# Interface mutations in an antibody Fv against a Thermotoga HMA domain

The target is an HMA domain-containing protein from *Thermotoga*.

Target sequence: MRRLNYFMLKGAKTEEDYKRVKEAIEKLDGVFKVDYEMAAEVVGVDYDDEKVSKEQIKSAVDSLGYTLII

Starting Fv, numbered sequentially along each chain: VH: QVQLQQSGPRLVRPSQTLSLTCAISGDSIDNQDYTWSWIRQSPSRGLEWLGRTFYFNRWKNDYAVSVKSRITVNPDTSRNQFTLQLNSVTPEDTALYYCARYPSPLNFTPEYSFHYWGQGTLVTVSS VL: QSALTQPASVSGSPGQSITISCTGTSSNIGGYDDVNWYQQHPDKAPKVLLYEVSKRQSGVSSRFSGSKSGNTASLTISGLQAEDQADYHCSSKASNRQRVFGGGTKLTVL

Backbone model:
């Protein structure tokens, strides 16, 4: 099923941090679109939950040294 | 249909505060899919983004570096409008001022990502 | 000084294709896929043509197309028509939650 979820992102401070997160999530199979709003400290992810889970999205982000709140 | 209707004085004296209002119909100012911006246009500088206000869980603002010390953009949910206040104006602030609705980067529905601009207000700063 | 550089003017004949460039830096056009193009007729507010580099606003003719390469975005108008005579502006997201505009291009249809 197609889902659009907004996740708080902790530990990212610069726009380069947010770009790294966006790029990492975009590499996952089943992700259609990723973008962010730094002013709100949020990452939005549009994805197929039969191909990728929130936990996999979190794992990809946390492996960069940040914390995605699911 | 979304419409942005501008109002406010057209003549402001140097050192005073420029104040403009943008009233919204056909959408709500706290719609998280959009942000609400002020842009101005002058012959010497062309189009210039001034700042925005938006609601995502809380109200947020971003301002252009060039005016950051002088600008405030305020939402008013009860009147469904937002205002521009620009302090300590000089003749270089003379411009045609526009309000606009701009899609949030978190708005993932491009078919509904319409940009709307107000009609424009020419503000002259002169003594 | 505009953050993005556009030619001051371009011209073309009806039926031709023309391209308007918009050049920035890695901190704006090169770093984001968030370039908008606006058409502005005299005494009118700007009207969005394209957003996110190449996506057309609803109701905009397929004669308008957009692209970017490196730090330069381009607007192409094919099948040029008299009503295309207008000013054209580009804008881009920039670092530190800024937005920037080009200086504008006057298109003359001869």
């Amino acid at each position: 099923m197609r889902r659009l979820n907004y996740f708080m992102l902790k530990g990212a401070k610069t726009e380069e941090d947010y770009k790294r997160v966006k790029e990492a999530i975009e590499k996952l199979d089943g992700v259609f679109k990723v973008d962010y709003e730094m002013a709100a400290e949020v990452v939005g992810v549009d994805y197929d939950d039969e191909k990728v889970s929130k936990e996999q999205i979190k794992s990809a982000v946390d492996s960069l040294g940040y914390t995605l709140i699911i | 249909q979304v419409q942005l209707q501008q109002s406010g004085p057209r003549l402001v004296r140097p050192s005073q505060t420029l104040s403009l209002t943008c009233a919204i119909s056909g959408d709500s100012i706290d719609n998280q899919d959009y942000t609400w911006s002020w842009i101005r246009q002058s012959p010497s500088r062309g189009l210039e983004w001034l700042g925005r206000t938006f609601y995502f869980n809380r109200w947020k603002n971003d301002y252009a570096v060039s005016v950051k010390s002088r600008i405030t953009v305020n939402p008013d949910t009860s009147r469904n409008q937002f205002t521009l206040q620009l302090n300590s104006v000089t003749p270089e602030d003379t411009a045609l001022y526009y309000c606009a609705r701009y899609p949030s980067p978190l708005n993932f529905t491009p078919e509904y990502s319409f940009h709307y601009w107000g009609q424009g207000t020419l503000v002259t700063v002169s003594s | 000084q505009s953050a993005l550089t556009q030619p001051a003017s371009v011209s073309g004949s009806p039926g031709q294709s023309i391209t308007i460039s918009c050049t920035g830096t890695s901190s704006n056009i090169g770093g984001y896929d968030d370039v908008n193009w606006y058409q502005q007729h005299p005494d009118k507010a700007p009207k969005v043509l394209l957003y996110e580099v190449s996506k057309r606003q609803s109701g905009v003719s397929s004669r308008f197309s957009g692209s970017k390469s490196g730090n330069t975005a381009s607007l192409t108008i094919s099948g040029l028509q008299a009503e295309d005579q207008a000013d054209y502006h580009c804008s881009s997201k920039a670092s530190n939650r800024q937005r920037v505009f080009g200086g504008g291009t006057k298109l003359t249809v001869l």

All structures and outcomes below are computed predictions, plausible but untested by experiment.

## 1. VH F54V

In the starting design, the first template, VH Phe54 of CDR-H2 rests against target Glu37 and Ala39. According to the structural model, F54V leaves binding essentially unaffected, and the template is retained. Valine only grazes those residues, which suggests that the ring's packing contributes little.

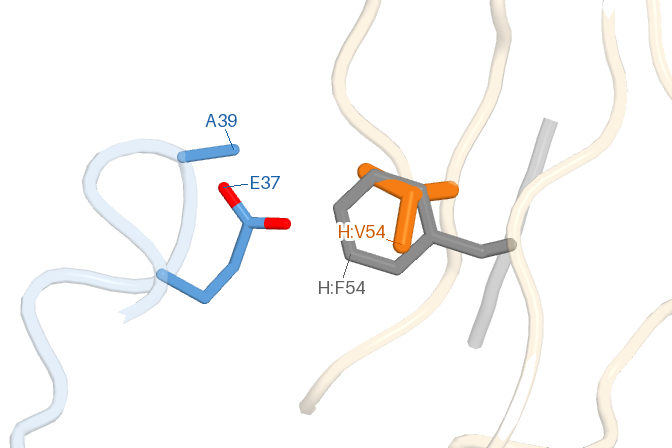
VH F54V beside target Glu37 and Ala39, with the old side chain gray, the new one orange and target residues blue. Here and below, any dashes link polar atoms that lie close in one sampled model; some don't hold up in repeat predictions, and the text doesn't count them.

## 2. VL Y32F

VL Tyr32, in CDR-L1, lies against the target's helical Glu15 and Lys19 and hydrogen-bonds to Glu15. With Y32F in place, predicted binding is stronger, and this variant becomes the template.

Phenylalanine keeps the packing without the hydrogen bond. Target Glu15 also loses its salt bridge to VL Lys93 and gains a bond to the backbone of VL Asn96. The benefit may come from this rearrangement more than from the missing hydroxyl itself.

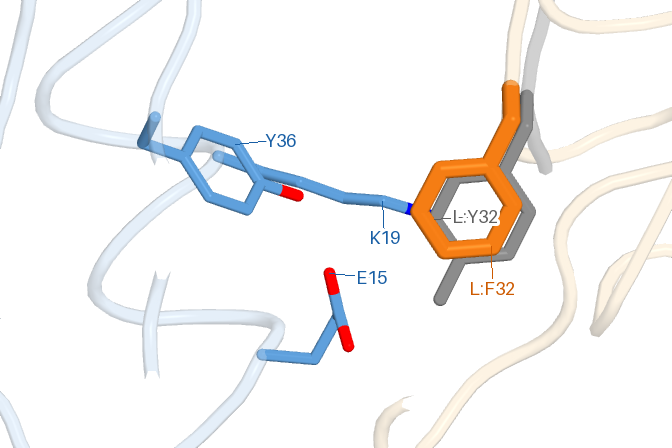
VL Y32F with target Glu15, Lys19 and Tyr36.

## 3. VL R97T

VL Arg97, in CDR-L3, leans on target Met38 and Ala39. Against the template, R97T is predicted to make the Fv a far poorer binder, and it is dropped. Threonine makes no lasting contact, although VL Asn96 now touches Met38 and bonds to its backbone. In this template, a short, branched side chain apparently cannot replace arginine's reach.

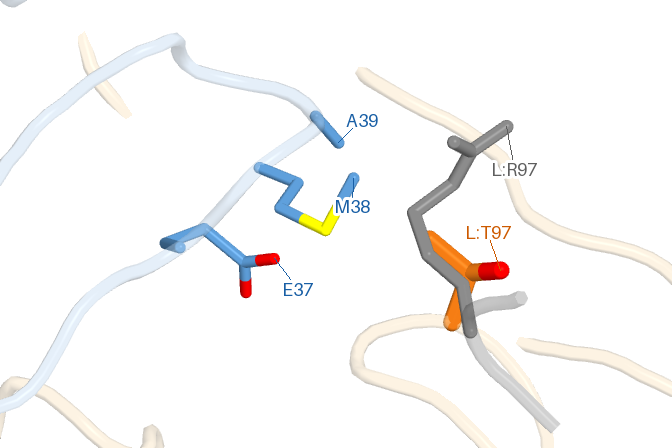
VL R97T with target Glu37, Met38 and Ala39.

## 4. VH L106N + VL G31Y

VH Leu106, in CDR-H3, nestles among target Tyr6, Tyr36, Glu37 and Val42, its backbone hydrogen-bonded to Tyr6. The backbone of VL Gly31 bonds to target Lys19. The model predicts that L106N + G31Y greatly decreases binding, so the template stands.

No reliable bound arrangement emerges. Polar asparagine may suit this largely hydrophobic patch poorly, or tyrosine may crowd CDR-L1.

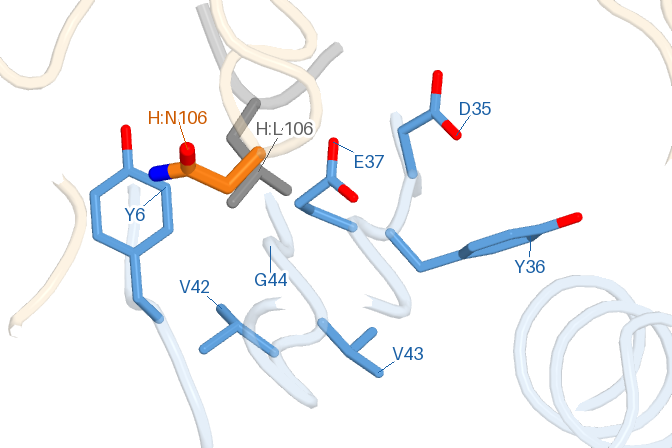
VH L106N overlaid on the template's pose, near target Tyr6, Tyr36, Glu37 and Val42.

## 5. VH L106T + VL G31M

The same positions, facing target Tyr6 and Lys19, now receive threonine and methionine. With L106T + G31M in place, modelled binding is much weaker than the template's, and neither is kept. The Fv cannot be placed with confidence. Threonine offers less nonpolar surface than leucine, and methionine restricts the backbone more than glycine; either could matter.

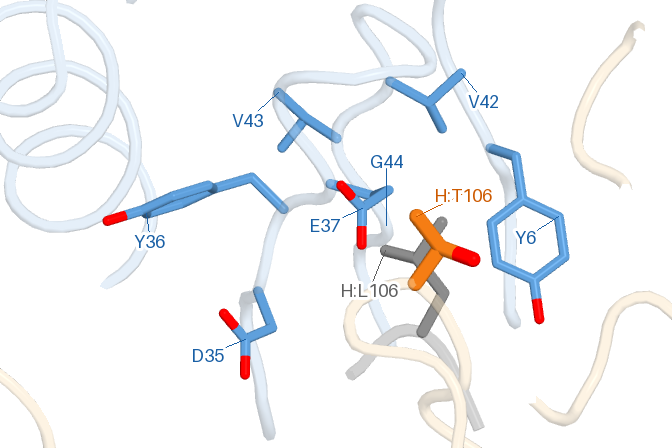
VH L106T overlaid on the template's pose, near target Tyr6, Tyr36, Glu37 and Val42.

## 6. VH F54R + VH L106Y

VH Phe54 contacts target Glu37 and Ala39, while VH Leu106 meets the patch around Tyr6 and Val42. F54R + L106Y is predicted to give a far poorer binder and is set aside. The pose is too uncertain to show whether arginine reaches Glu37. Tyrosine may be too large for leucine's place, but its effect is not isolated.

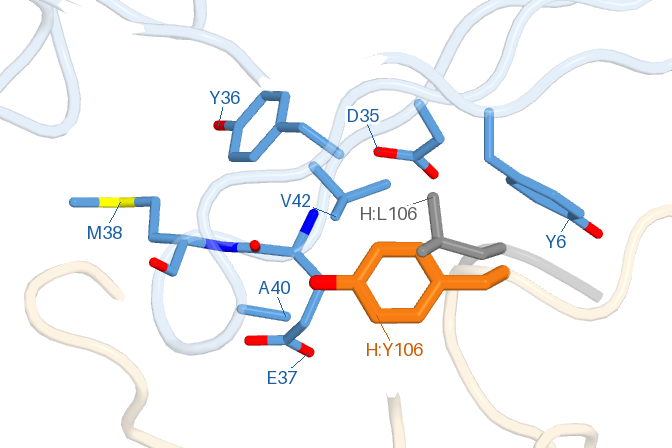
VH L106Y overlaid on the template's pose, near target Tyr6, Tyr36, Glu37 and Val42.

## 7. VL F32Y + VL K93N

VL Phe32 lies against target Glu15 and Lys19, whereas VL Lys93 only brushes Glu15 and Tyr36. According to the model, F32Y + K93N sharply decreases binding, leaving the template unchanged. There are no dependable contacts to interpret. Since the starting design accommodates tyrosine, suspicion falls on the loss of lysine's positive charge near an acidic surface.

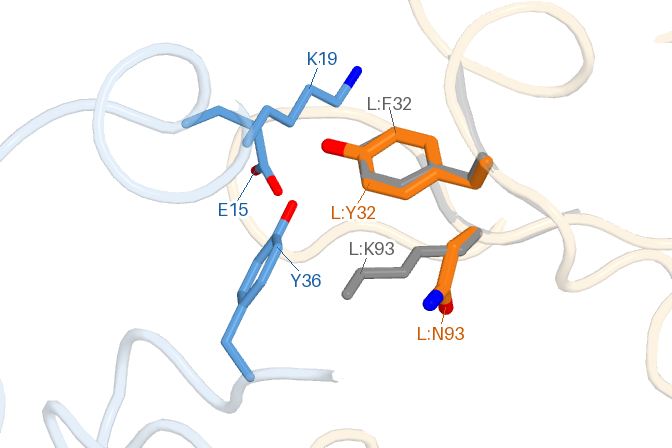
VL F32Y + K93N overlaid on the template's pose, near target Glu15, Lys19 and Tyr36.

## 8. VH F56L + VH L106I

VH Phe56 covers target Tyr6, Ala40 and Val42, sharing Tyr6 and Val42 with VH Leu106. With F56L + L106I in place, binding is expected to be far weaker, and the pair is discarded. The model finds no convincing complex. Both replacements are hydrophobic, so this patch probably demands a particular size or shape as well.

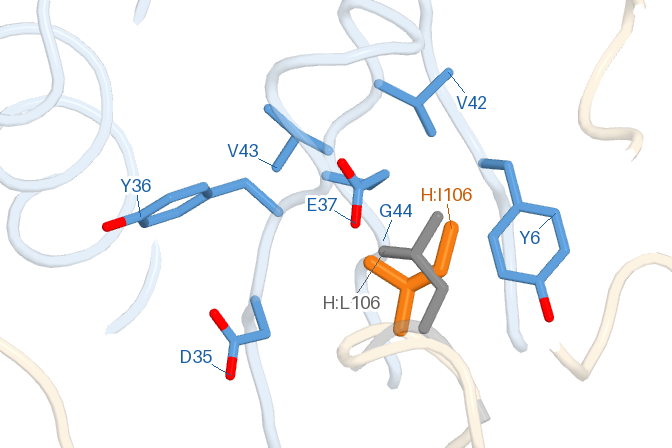
VH L106I with target Tyr6, Tyr36, Glu37 and Val42.

## 9. VL G31L + VL F32Y

VL Gly31 bonds through its backbone to target Lys19, and VL Phe32 touches Lys19 and Glu15. G31L + F32Y is predicted to leave the Fv a much poorer binder, so the template stays.

Leucine preserves the backbone bond and settles against Lys19. Tyrosine bonds to Glu15 but leaves Lys19, and VL Asn96 loses its bond to Glu15. Added bulk at position 31 may displace the neighbouring ring.

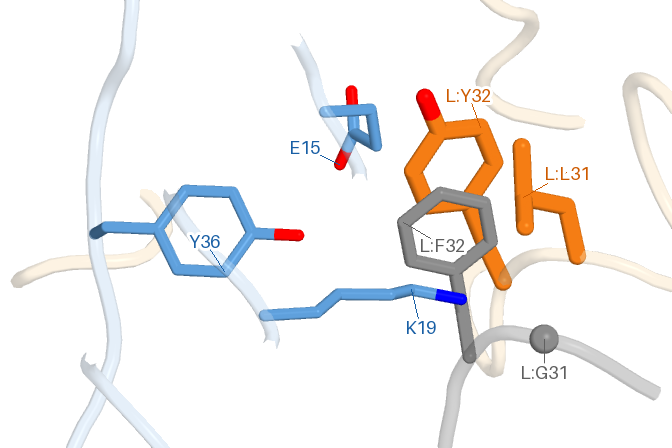
VL G31L + F32Y with target Glu15, Lys19 and Tyr36.

## 10. VH F108W + VL E52I

VH Phe108, in CDR-H3, spans the target's strands at Leu4, Lys33 to Asp35 and Gly44 to Asp46. VL Glu52, in CDR-L2, forms a salt bridge with Lys33. In the model, F108W + E52I greatly decreases binding and is not adopted. The binding geometry is unresolved, but tryptophan may overfill the site, and isoleucine cannot pair with lysine's charge.

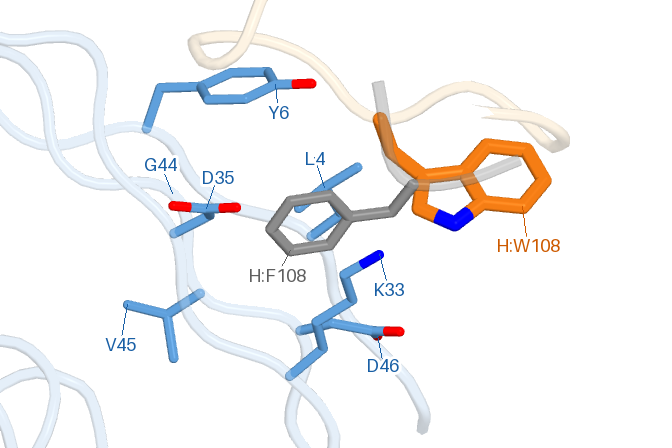
VH F108W overlaid on the template's pose, near target Leu4, Lys33, Asp35 and Gly44 to Asp46.

## 11. VH L106F + VL G31A

VH Leu106 sits against target Tyr6 and its neighbours, and VL Gly31 bonds to target Lys19. With L106F + G31A in place, computed binding is far weaker, and the template is kept. No trustworthy pose results. The ring may fit poorly where leucine sat, or even a methyl group may disturb CDR-L1.

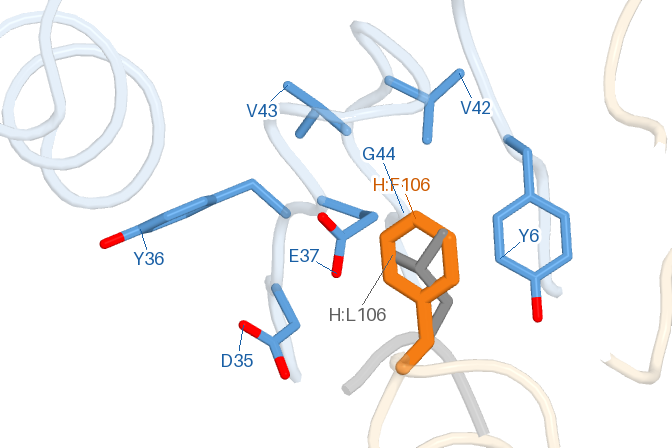
VH L106F with target Tyr6, Tyr36, Glu37 and Val42.

## 12. VH K60L

VH Lys60, in CDR-H2, touches target Ala39 and hydrogen-bonds to its backbone. K60L is predicted to make a far better binder, which becomes the template. Leucine gives up the hydrogen bond but covers both Ala39 and Ala40. These helical alanines present a small nonpolar surface that probably suits leucine better than a flexible, charged lysine.

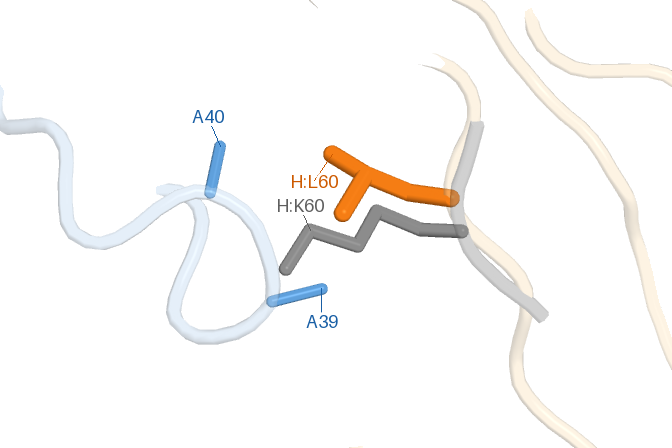
VH K60L with target Ala39 and Ala40.

## 13. VH P105Y + VL R97S

VH Pro105, in CDR-H3, rests on target Glu37, and VL Arg97 on Met38 and Ala39. According to the model, P105Y + R97S increases binding, and both mutations enter the template.

Tyrosine still contacts Glu37 and adds a backbone hydrogen bond to it, while serine only skims target Glu15 and Met38. Elsewhere, VH Ser104 now bonds to Glu37, VH Arg58 bonds to the Ala39 backbone, and VL Lys93 forms a salt bridge with target Asp35. Replacing proline frees a backbone NH and may let the loop resettle, offsetting arginine's lost packing, although neither mutation is tested alone.

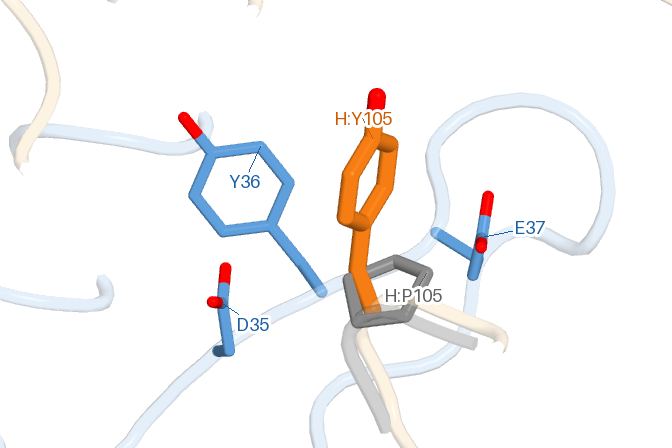
VH P105Y with target Asp35, Tyr36 and Glu37.

## 14. VH L60F + VH F108Y

VH Leu60 covers target Ala39 and Ala40, and VH Phe108 lies across the strands around Gly44. With L60F + F108Y in place, predicted binding is much weaker, and neither is carried forward.

Phe60 still meets both alanines, but Tyr108 retains only Leu4 and Lys33, and the hydrogen bonds from VH Arg58, Ser104 and Tyr105 disappear. The added hydroxyl may unseat CDR-H3, though the larger residue at 60 could contribute.

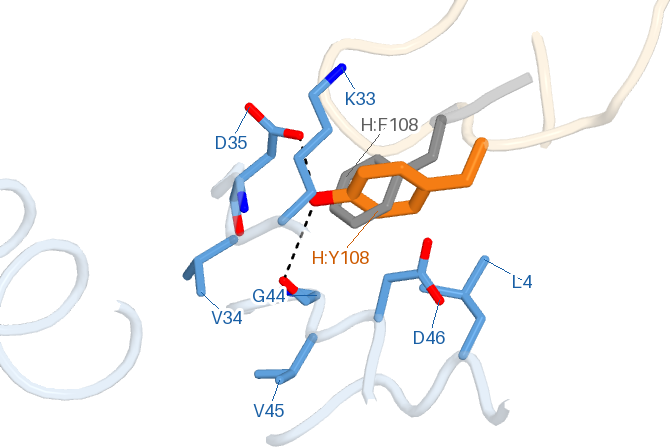
VH F108Y with target Leu4, Lys33 to Asp35 and Gly44 to Asp46.

## 15. VL F32Y

VL Phe32 remains against target Glu15 and Lys19. Compared with the template, F32Y is predicted to leave binding about unchanged, so phenylalanine stays. Tyrosine keeps the packing and restores the hydrogen bond to Glu15, perhaps merely repaying the cost of shedding water. The preference seen in step 2 thus seems to depend on the surrounding interface.

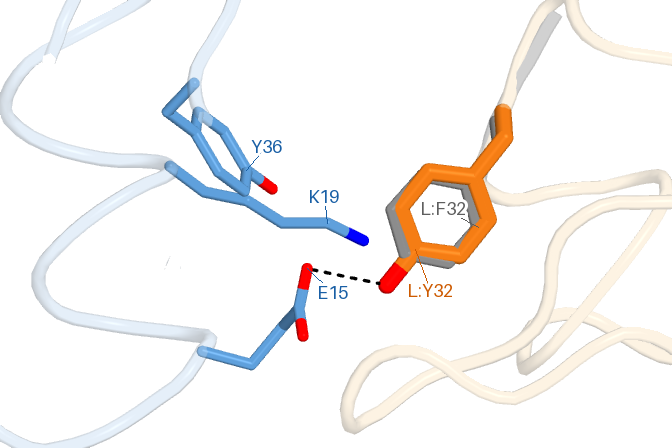
VL F32Y with target Glu15, Lys19 and Tyr36.

## What the target asks of a binder

The best design, from step 13, carries VH K60L + P105Y and VL Y32F + R97S. Its interface is modelled with confidence, and it is predicted to bind far better than the start.

Final sequence: VH: QVQLQQSGPRLVRPSQTLSLTCAISGDSIDNQDYTWSWIRQSPSRGLEWLGRTFYFNRWLNDYAVSVKSRITVNPDTSRNQFTLQLNSVTPEDTALYYCARYPSYLNFTPEYSFHYWGQGTLVTVSS VL: QSALTQPASVSGSPGQSITISCTGTSSNIGGFDDVNWYQQHPDKAPKVLLYEVSKRQSGVSSRFSGSKSGNTASLTISGLQAEDQADYHCSSKASNSQRVFGGGTKLTVL

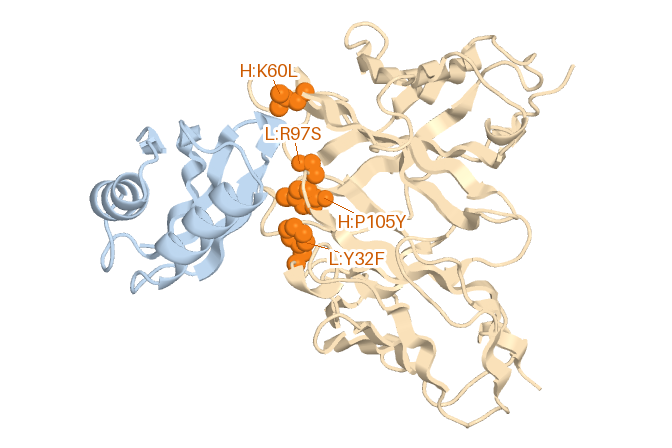
The final complex, with the target pale blue, the binder pale orange and side chains that differ from the start as orange spheres.

The predictions favor a closely fitted hydrophobic core: VH Phe56 and Leu106 around target Tyr6 and Val42, and VH Phe108 across the strands. Every variant altering these residues fares much worse, though each carries a second mutation. Beside this core, leucine is preferred to lysine at VH 60, over the target's alanines.

The favored polar contacts center on target Glu37, which meets VH Arg52, Ser104 and the Tyr105 backbone, while VL Glu52 and Lys93 complement target Lys33 and Asp35. VH 54 tolerates valine, and VL 32 accepts phenylalanine or tyrosine in the final setting.

The predictions argue against reshaping the core, giving VL Gly31 a side chain or removing the charges at VL 52 and 93, all on the evidence of paired mutations. Shortening VL Arg97 also calls for care: threonine alone is costly, and serine is supported only alongside VH P105Y.